# Mutating a minibinder against a MerR-type helix-turn-helix protein

The target is an HTH merR-type domain-containing protein from the cyanobacterial order Nostocales, and the sequence used here may be just one domain of it.

Target sequence: MENVRYLHRLYTKTELARRYGITTTALKKWYRFAGIIPPKKKGGYFTNDSVEAADYFYIATRYRRLTHSEYLTDVLPAGGLNDYLLKANLMSLEEFIFRYIPEETRKNDVVVRDVLERIRGHEAHQSNGFSVASVA

Starting design, a helical minibinder of 70 residues: SLAALEQEAREFLEFLRQQLPSAAFRTWLRSSVARGVGEAEVAGMTDEDLAQMYVELTMGEEFEEEREAQ

Predicted starting complex, target first:
Amino acid sequence: MENVRYLHRLYTKTELARRYGITTTALKKWYRFAGIIPPKKKGGYFTNDSVEAADYFYIATRYRRLTHSEYLTDVLPAGGLNDYLLKANLMSLEEFIFRYIPEETRKNDVVVRDVLERIRGHEAHQSNGFSVASVA
Amino acid sequence: SLAALEQEAREFLEFLRQQLPSAAFRTWLRSSVARGVGEAEVAGMTDEDLAQMYVELTMGEEFEEEREAQ
């Protein structure tokens, strides 16, 4: 299917781990550090909000190279990944993605693509707590 | 056991409370619970309600797996 934008893709535990290229055991550690809630029953689905939180944790750890502890102690108090990058790197999350993630990777990493689409889709509405504040 | 699962969740909350400023911890806790039950459900919860709900929510999958394995 070429276009699935009308569906928020539902992920079981196994599918979500596969999305990030990690084991389900590793994903369970993310429950704590990324602040995501597992499905209530075996075979259930994560909420979209949990998948979004996990996506930002993935970008932070895979591409910004933060440890799990640094995410907890530095990113969360700053108000999230975008606010952390504005303070630490003087750039937005979108700017970070375009400057520091190669174009080929941006095209091939579904998580990076989904995050970019989410940022651009939310700019007019300021939903989900992403700040589009124009000042540095 | 269920008691052990509950204790693990509560130990994590205490660890996190010690690692974060108080305001950041409260925001993280509220946001995490809201990801599980929705913003409307958390609007009326106290900090104590949120902590209890977090414990229950994070135990849910492990509790179900343990019960089904019997």
């Amino acid at each position: 299917m070429e276009n699935v934008r009308y569906l928020h893709r539902l992920y079981t535990k196994t599918e979500l781990a596969r999305r990030y290229g990690i084991t389900t055991t590793a994903l369970k550690k993310w429950y704590r550090f990324a602040g995501i809630i597992p499905p209530k029953k075996k075979g259930g689905y994560f909420t979209n909000d949990s998948v979004e939180a996990a996506d930002y944790f993935y970008i932070a750890t895979r591409y910004r190279r933060l440890t799990h502890s640094e995410y907890l102690t530095d990113v969360l108090p700053a108000g999230g990944l975008n606010d952390y990058l504005l303070k630490a790197n003087l750039m937005s999350l979108e700017e970070f993605i375009f400057r520091y993630i190669p174009e080929e990777t941006r095209k091939n990493d579904v998580v990076v693509r989904d995050v970019l689409e989410r940022i651009r889709g939310h700019e007019a509405h300021q939903s989900n707590g992403f700040s589009v504040a124009s000042v540095a | 056991s269920l008691a052990a699962l509950e204790q693990e969740a509560r130990e994590f909350l205490e660890f996190l409370r010690q690692q974060l400023p108080s305001a950041a911890f409260r925001t993280w806790l509220r946001s995490s619970v809201a990801r599980g039950v929705g913003e409307a459900e958390v609007a009326g919860m106290t900090d104590e309600d949120l902590a209890q709900m977090y414990v229950e929510l994070t135990m849910g999958e492990e509790f179900e797996e343990e019960r089904e394995a019997q």

The site on the target consists of a loop that includes G35, I37 and P38, a hydrophobic patch formed by L72, L76 and P77, and basic helix residues such as K13 and R32. In the starting design, binder S32, R35, Y54 and L57 meet the loop. Binder L16, L20 and A24 cover the patch, and W28 reaches both. Binder F12 rests against target R32, while E61 and E65 form salt bridges with target K13.

Every structure and effect reported here is predicted by computation, and none is measured. Each mutant is made from the running best, which at first is the starting design.

1. G36→R, in binder helix 2, is expected to weaken the complex with the target greatly. The glycine only grazes target I37 and T47, and with arginine the binder can no longer be placed with confidence. A likely reason is that the helix passes too close to the target loop to leave room for a long side chain. The starting design is kept.

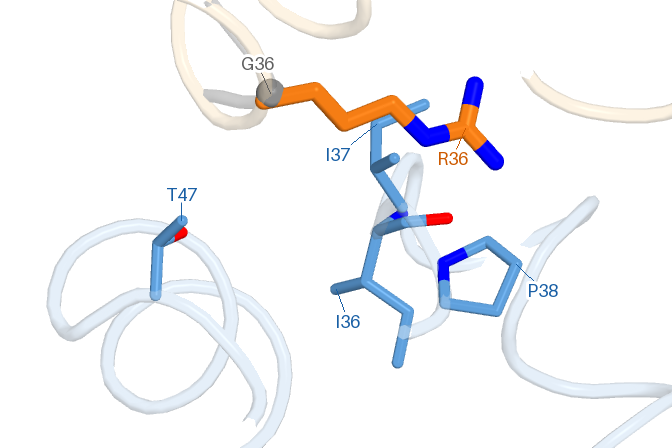
G36→R laid onto the earlier pose near target I36, I37, P38 and T47, with the old residue in gray, the new one in orange and target residues in blue. The close-ups each come from a single predicted structure, whose polar contacts are dashed; the discussion ignores those that don't recur across predictions.

2. With S32→V in place in helix 2, predicted binding is stronger than for the running best. Serine lies against target G35 and hydrogen bonds to its backbone. Valine gives up that bond but touches both G35 and I37, which suggests that a compact nonpolar group suits this spot better than a hydroxyl. Binder E61 trades its hydrogen bond to target Y31 for one between its own backbone and that of target P39, and binder W28 and Y54 lose their loop contacts. This mutant becomes the running best.

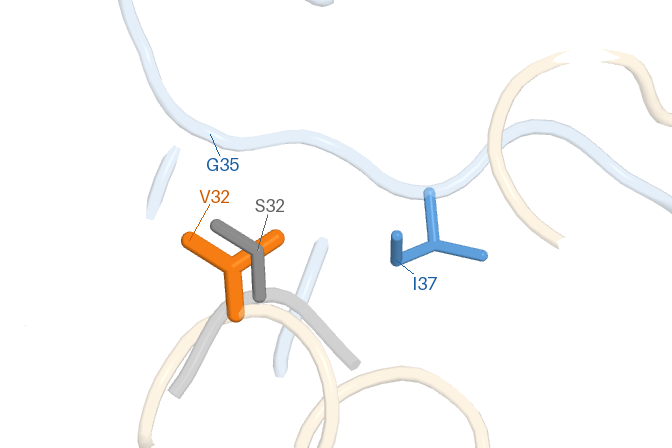
S32→V beside target G35 and I37.

3. Against the target, the L16→I form is predicted to perform worse than the running best. Either side chain at this helix 1 position rests on target L72, although the backbone bond from binder E61 to target P39 disappears in the mutant. The local contacts do not explain the decline, and leucine is retained.

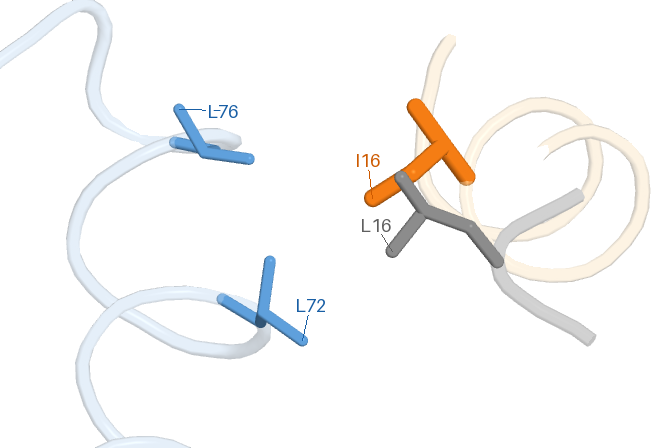
L16→I with target L72 and L76.

4. L57→I, in helix 4, is expected to make the complex much weaker. Leucine sits against target I37, whereas the isoleucine mutant has no reliable modelled arrangement on the target. The two residues are isomers, so shape is the probable cause: isoleucine branches nearer the backbone and may fit the loop poorly. The mutation is dropped.

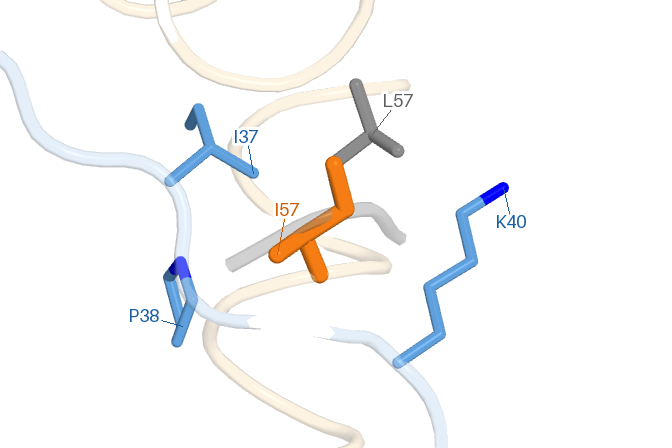
L57→I near target I37, P38 and K40.

5. With R35→K and E61→W in place, modelled binding is far weaker than for the running best. Binder R35, in helix 2, hydrogen bonds to the backbone of target A34 and G35, makes a backbone hydrogen bond with T47 and lies along D49 and A53. Binder E61, in helix 4, forms a salt bridge with target K13, bonds to P39 and touches K42. The double mutant cannot be confidently positioned. Losing either the guanidinium group or the negative charge could be responsible, and neither mutation is kept.

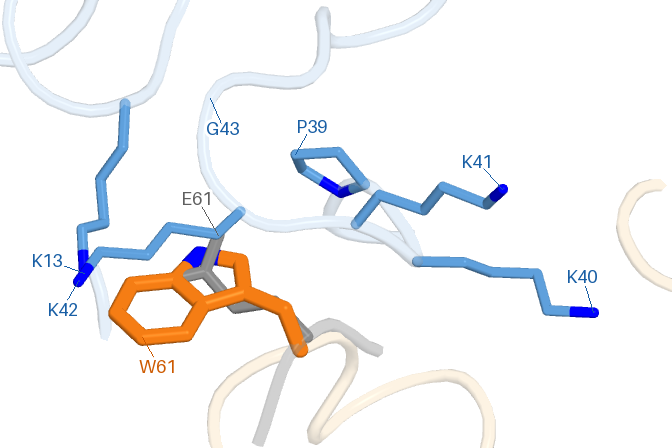
E61→W with target K13 and the stretch from P39 to G43.

6. The form carrying T58→V and E65→D, both in helix 4, is predicted to perform far worse than the running best. Beforehand, T58 only brushes target R32, I37 and P38, and E65 is just within reach of target K42. Afterwards, the binder's placement is uncertain. Such light contacts do not account for so large a loss, and both mutations are discarded.

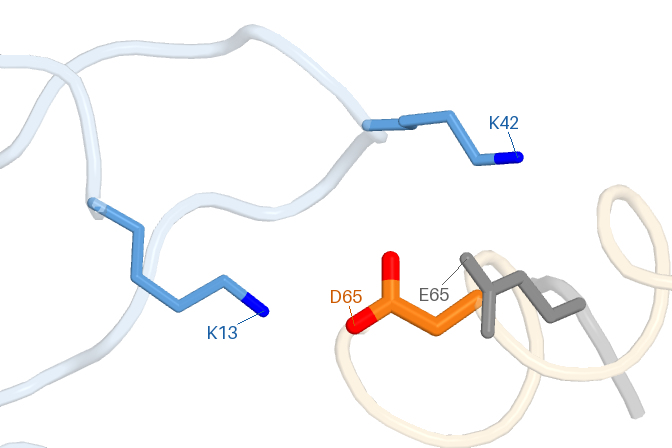
E65→D laid onto the earlier pose, with target K13 and K42.

7. R35→K alone is expected to weaken the complex severely. Lysine keeps the hydrogen bond to the target G35 backbone and the contact with D49, but the links to A34, T47 and A53 are gone. Arginine's flat guanidinium group can donate hydrogen bonds across a wider span than lysine's single amine, which probably suits this stretch of backbone. The mutation is therefore harmful even without E61→W, and arginine stays.

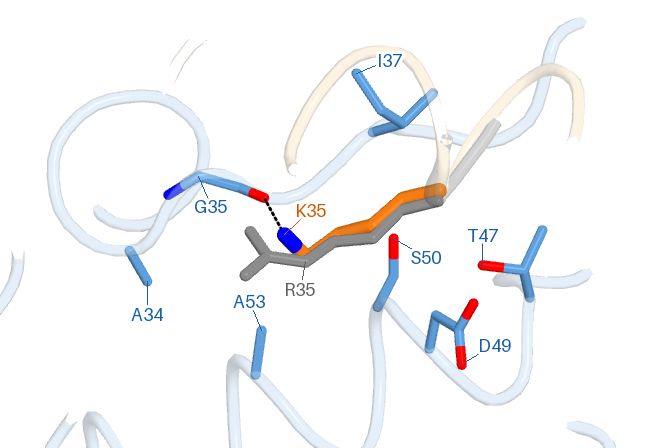
R35→K among target A34, G35, I37, T47, D49, S50 and A53.

8. With R35→S and G36→L in place, computed binding is much weaker than for the running best, and no dependable placement emerges. Serine is presumably too short to reproduce the arginine's hydrogen bonds, while leucine adds bulk where glycine skims target I37. The two effects cannot be separated here, and the running best stands.

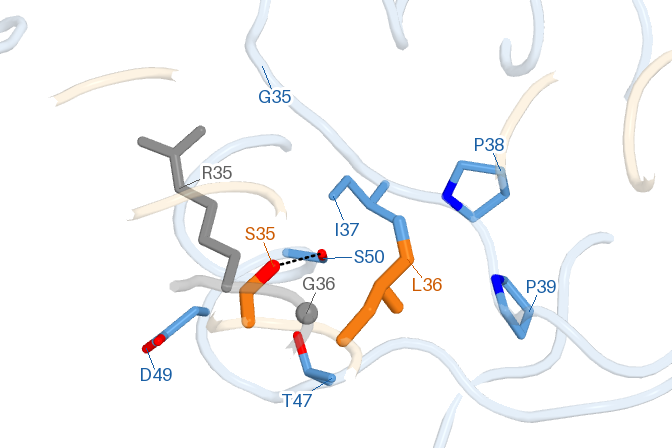
R35→S and G36→L with target G35, I37, P38, P39, T47, D49 and S50.

9. Against the target, the T58→V form is predicted to perform worse than the running best. Valine remains in light contact with target I37 and P38 but no longer reaches R32. Since it replaces a hydroxyl with a methyl at nearly the same size, the polar group may be useful here, although no hydrogen bond to the target is evident. Threonine is kept. The loss is smaller than in mutant 6, suggesting that E65→D added to the damage there.

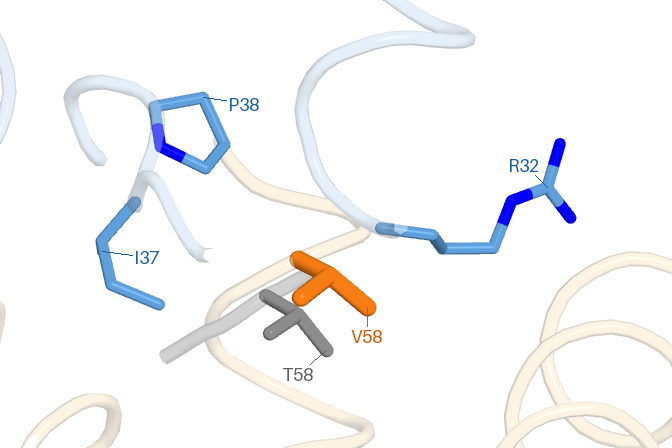
T58→V near target R32, I37 and P38.

10. L16→M and M59→F together are expected to strengthen the complex. Methionine at position 16 rests on target L72, as leucine does. In helix 4, M59 has no consistent partner on the target, but F59 lies against R32, and an aromatic ring can pair favorably with an arginine side chain. Binder E61 also gains a hydrogen bond to the backbone of target K42. Neither mutation can be credited alone, and both enter the new running best.

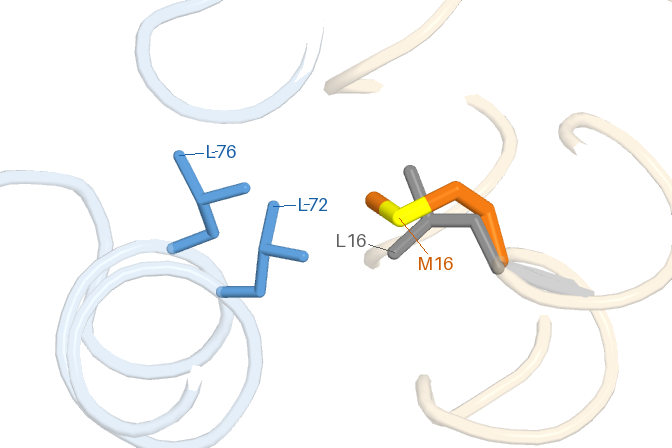
L16→M with target L72 and L76.

11. With E61→Y in place, predicted binding is far weaker than for the running best. Tyrosine preserves the backbone bond to target P39 and lies against K41 and K42, but it loses the salt bridge with K13 and the hydrogen bond to the K42 backbone. Extra packing apparently cannot replace a negative charge among these lysines, a reading also consistent with the tryptophan in mutant 5. Glutamate is retained.

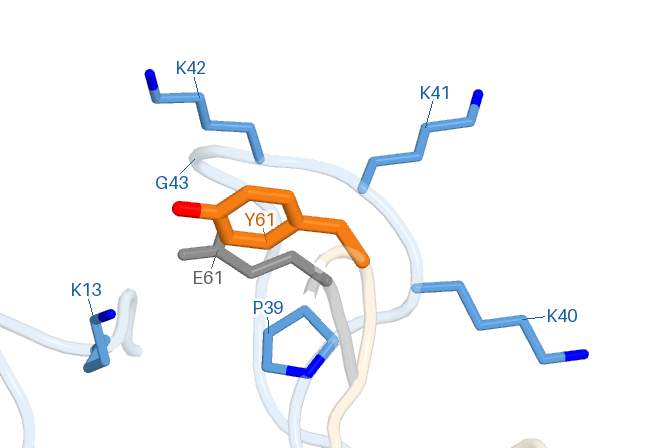
E61→Y with target K13 and residues P39 to G43.

12. The F59→Q form is predicted to perform worse against the target than the running best. Glutamine loses the contact with target R32 and finds no lasting substitute. This supports a role for the ring, though it does not establish what L16→M contributes to mutant 10. Phenylalanine stays.

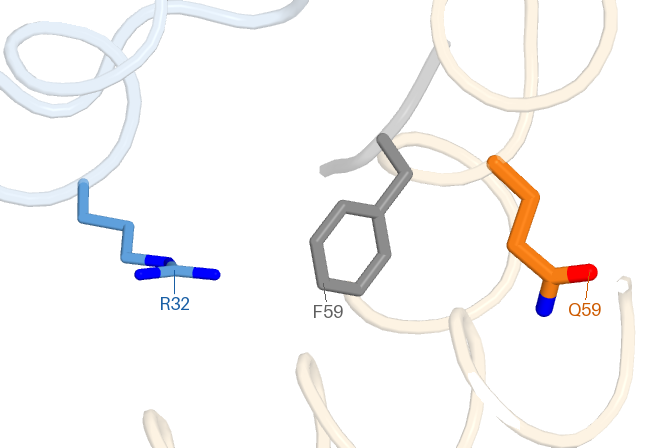
F59→Q beside target R32.

13. V32→I is expected to weaken the complex greatly. Valine fits against target G35 and I37, yet with one more carbon the binder has no trustworthy placement. The space between helix 2 and the loop seems too tight for anything larger, so the mutation is dropped.

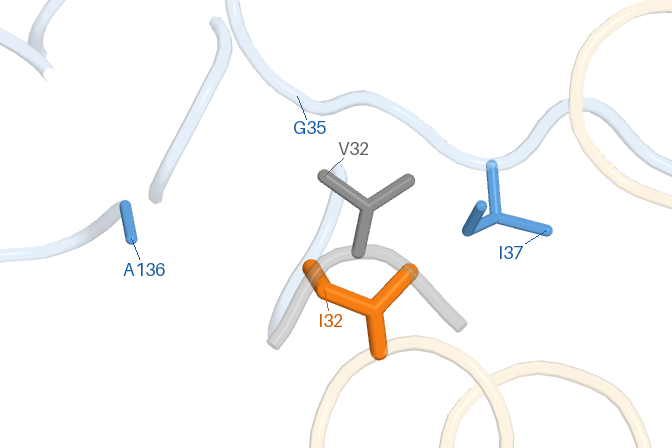
V32→I with target G35, I37 and A136.

14. With V32→A in place, modelled binding is far stronger than for the running best. Alanine gives up valine's packing on target G35 and I37, keeping only a light touch on I37, and the binder shifts. Binder E8 gains a salt bridge with target K29, and binder F12 gains contacts with target F33 and L72. In exchange, binder M16, L20 and R35 lose their respective links to target L72, P77 and T47. The small nonpolar side chain plausibly lets the whole binder settle more favorably. This mutant becomes the running best.

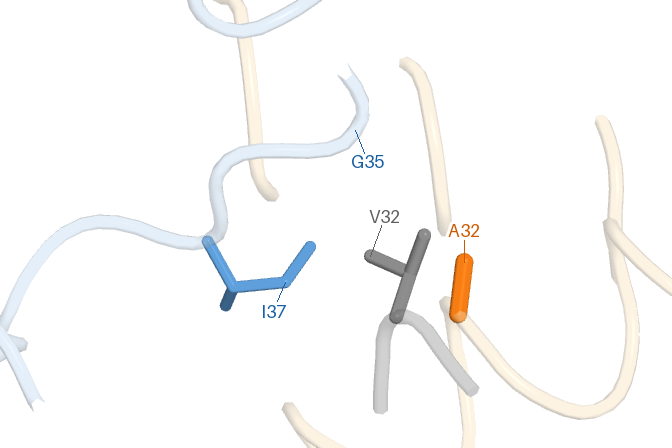
V32→A beside target G35 and I37.

15. Against the target, the form with A32→V and L50→A is predicted to perform on a par with the running best. Valine again meets target G35 and I37, and binder E62 gains a contact with target K29. Position 50, in helix 4, makes no persistent contact as either residue. Given valine's disadvantage in mutant 14, L50→A may compensate indirectly, but the contacts do not show how. The running best keeps A32 and L50.

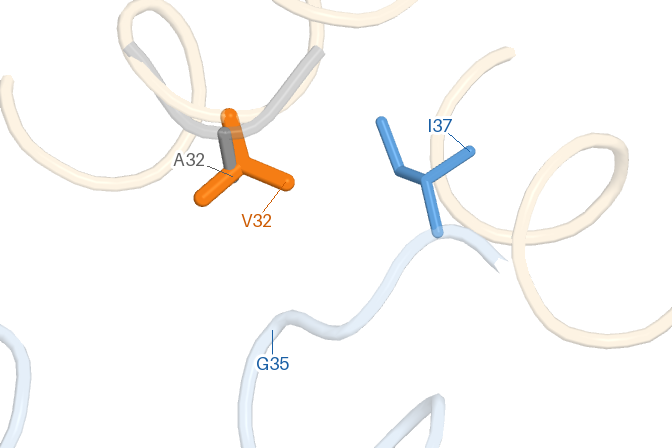
A32→V beside target G35 and I37.

16. G36→E is expected to make the complex much weaker. Glycine lightly touches target I37 and K40, and the glutamate mutant cannot be placed reliably, despite the nearby positive charge. Arginine, glutamate and leucine (the last in a double mutant) all fare badly here, which points to crowding more than charge. Glycine is retained.

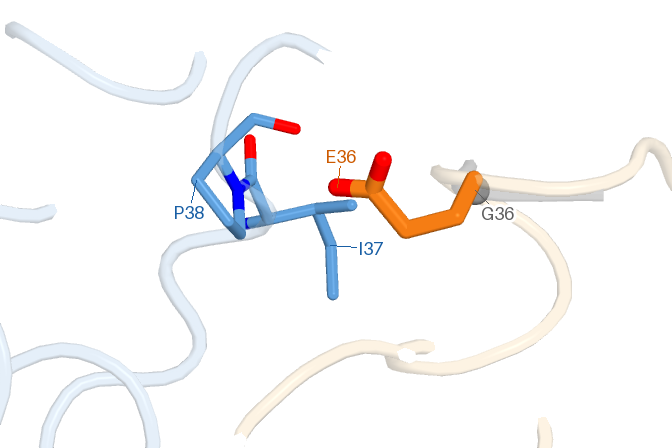
G36→E laid onto the earlier pose, with target I37 and P38.

The best design overall is mutant 14, which differs from the start by L16→M, S32→A and M59→F. It is predicted to bind far better than the starting design, and its interface is modelled with confidence.

Final sequence: SLAALEQEAREFLEFMRQQLPSAAFRTWLRSAVARGVGEAEVAGMTDEDLAQMYVELTFGEEFEEEREAQ

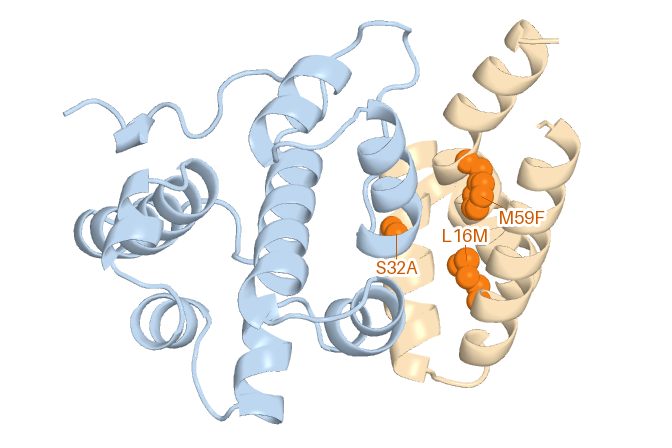
The whole final complex, with the target in pale blue, the binder in pale orange and the side chains that differ from the start as orange spheres.

At the target loop, the predictions favor a close approach by helix 2, with alanine at binder position 32, glycine at 36 and arginine at 35 to hydrogen bond to the target backbone. From helix 4, they favor leucine at 57 against target I37 and threonine at 58 against target Y31 and R32. Binder Y54 adds hydrogen bonds to the backbone of target Y31, R32 and G35, though no mutant tests it.

Around the loop, the favored design pairs acids with the target's basic residues and covers nonpolar surface with aromatic rings. The mutants support glutamate at binder position 61, facing target K13, and phenylalanine at 59, facing target R32. In the final model, binder E8, E62 and E65 supply further salt bridges among target K13, K28, K29 and R32, while binder F12, F15, F25 and W28 cover the patch around target L72. None of these seven is varied on its own.

The predictions argue against adding a bulky side chain at binder position 36, exceeding valine's size at 32, shortening R35 or replacing the charge of E61 with an aromatic ring. Even conservative-looking swaps, namely isoleucine at 16 or 57 and valine at 58, are expected to weaken binding to this target.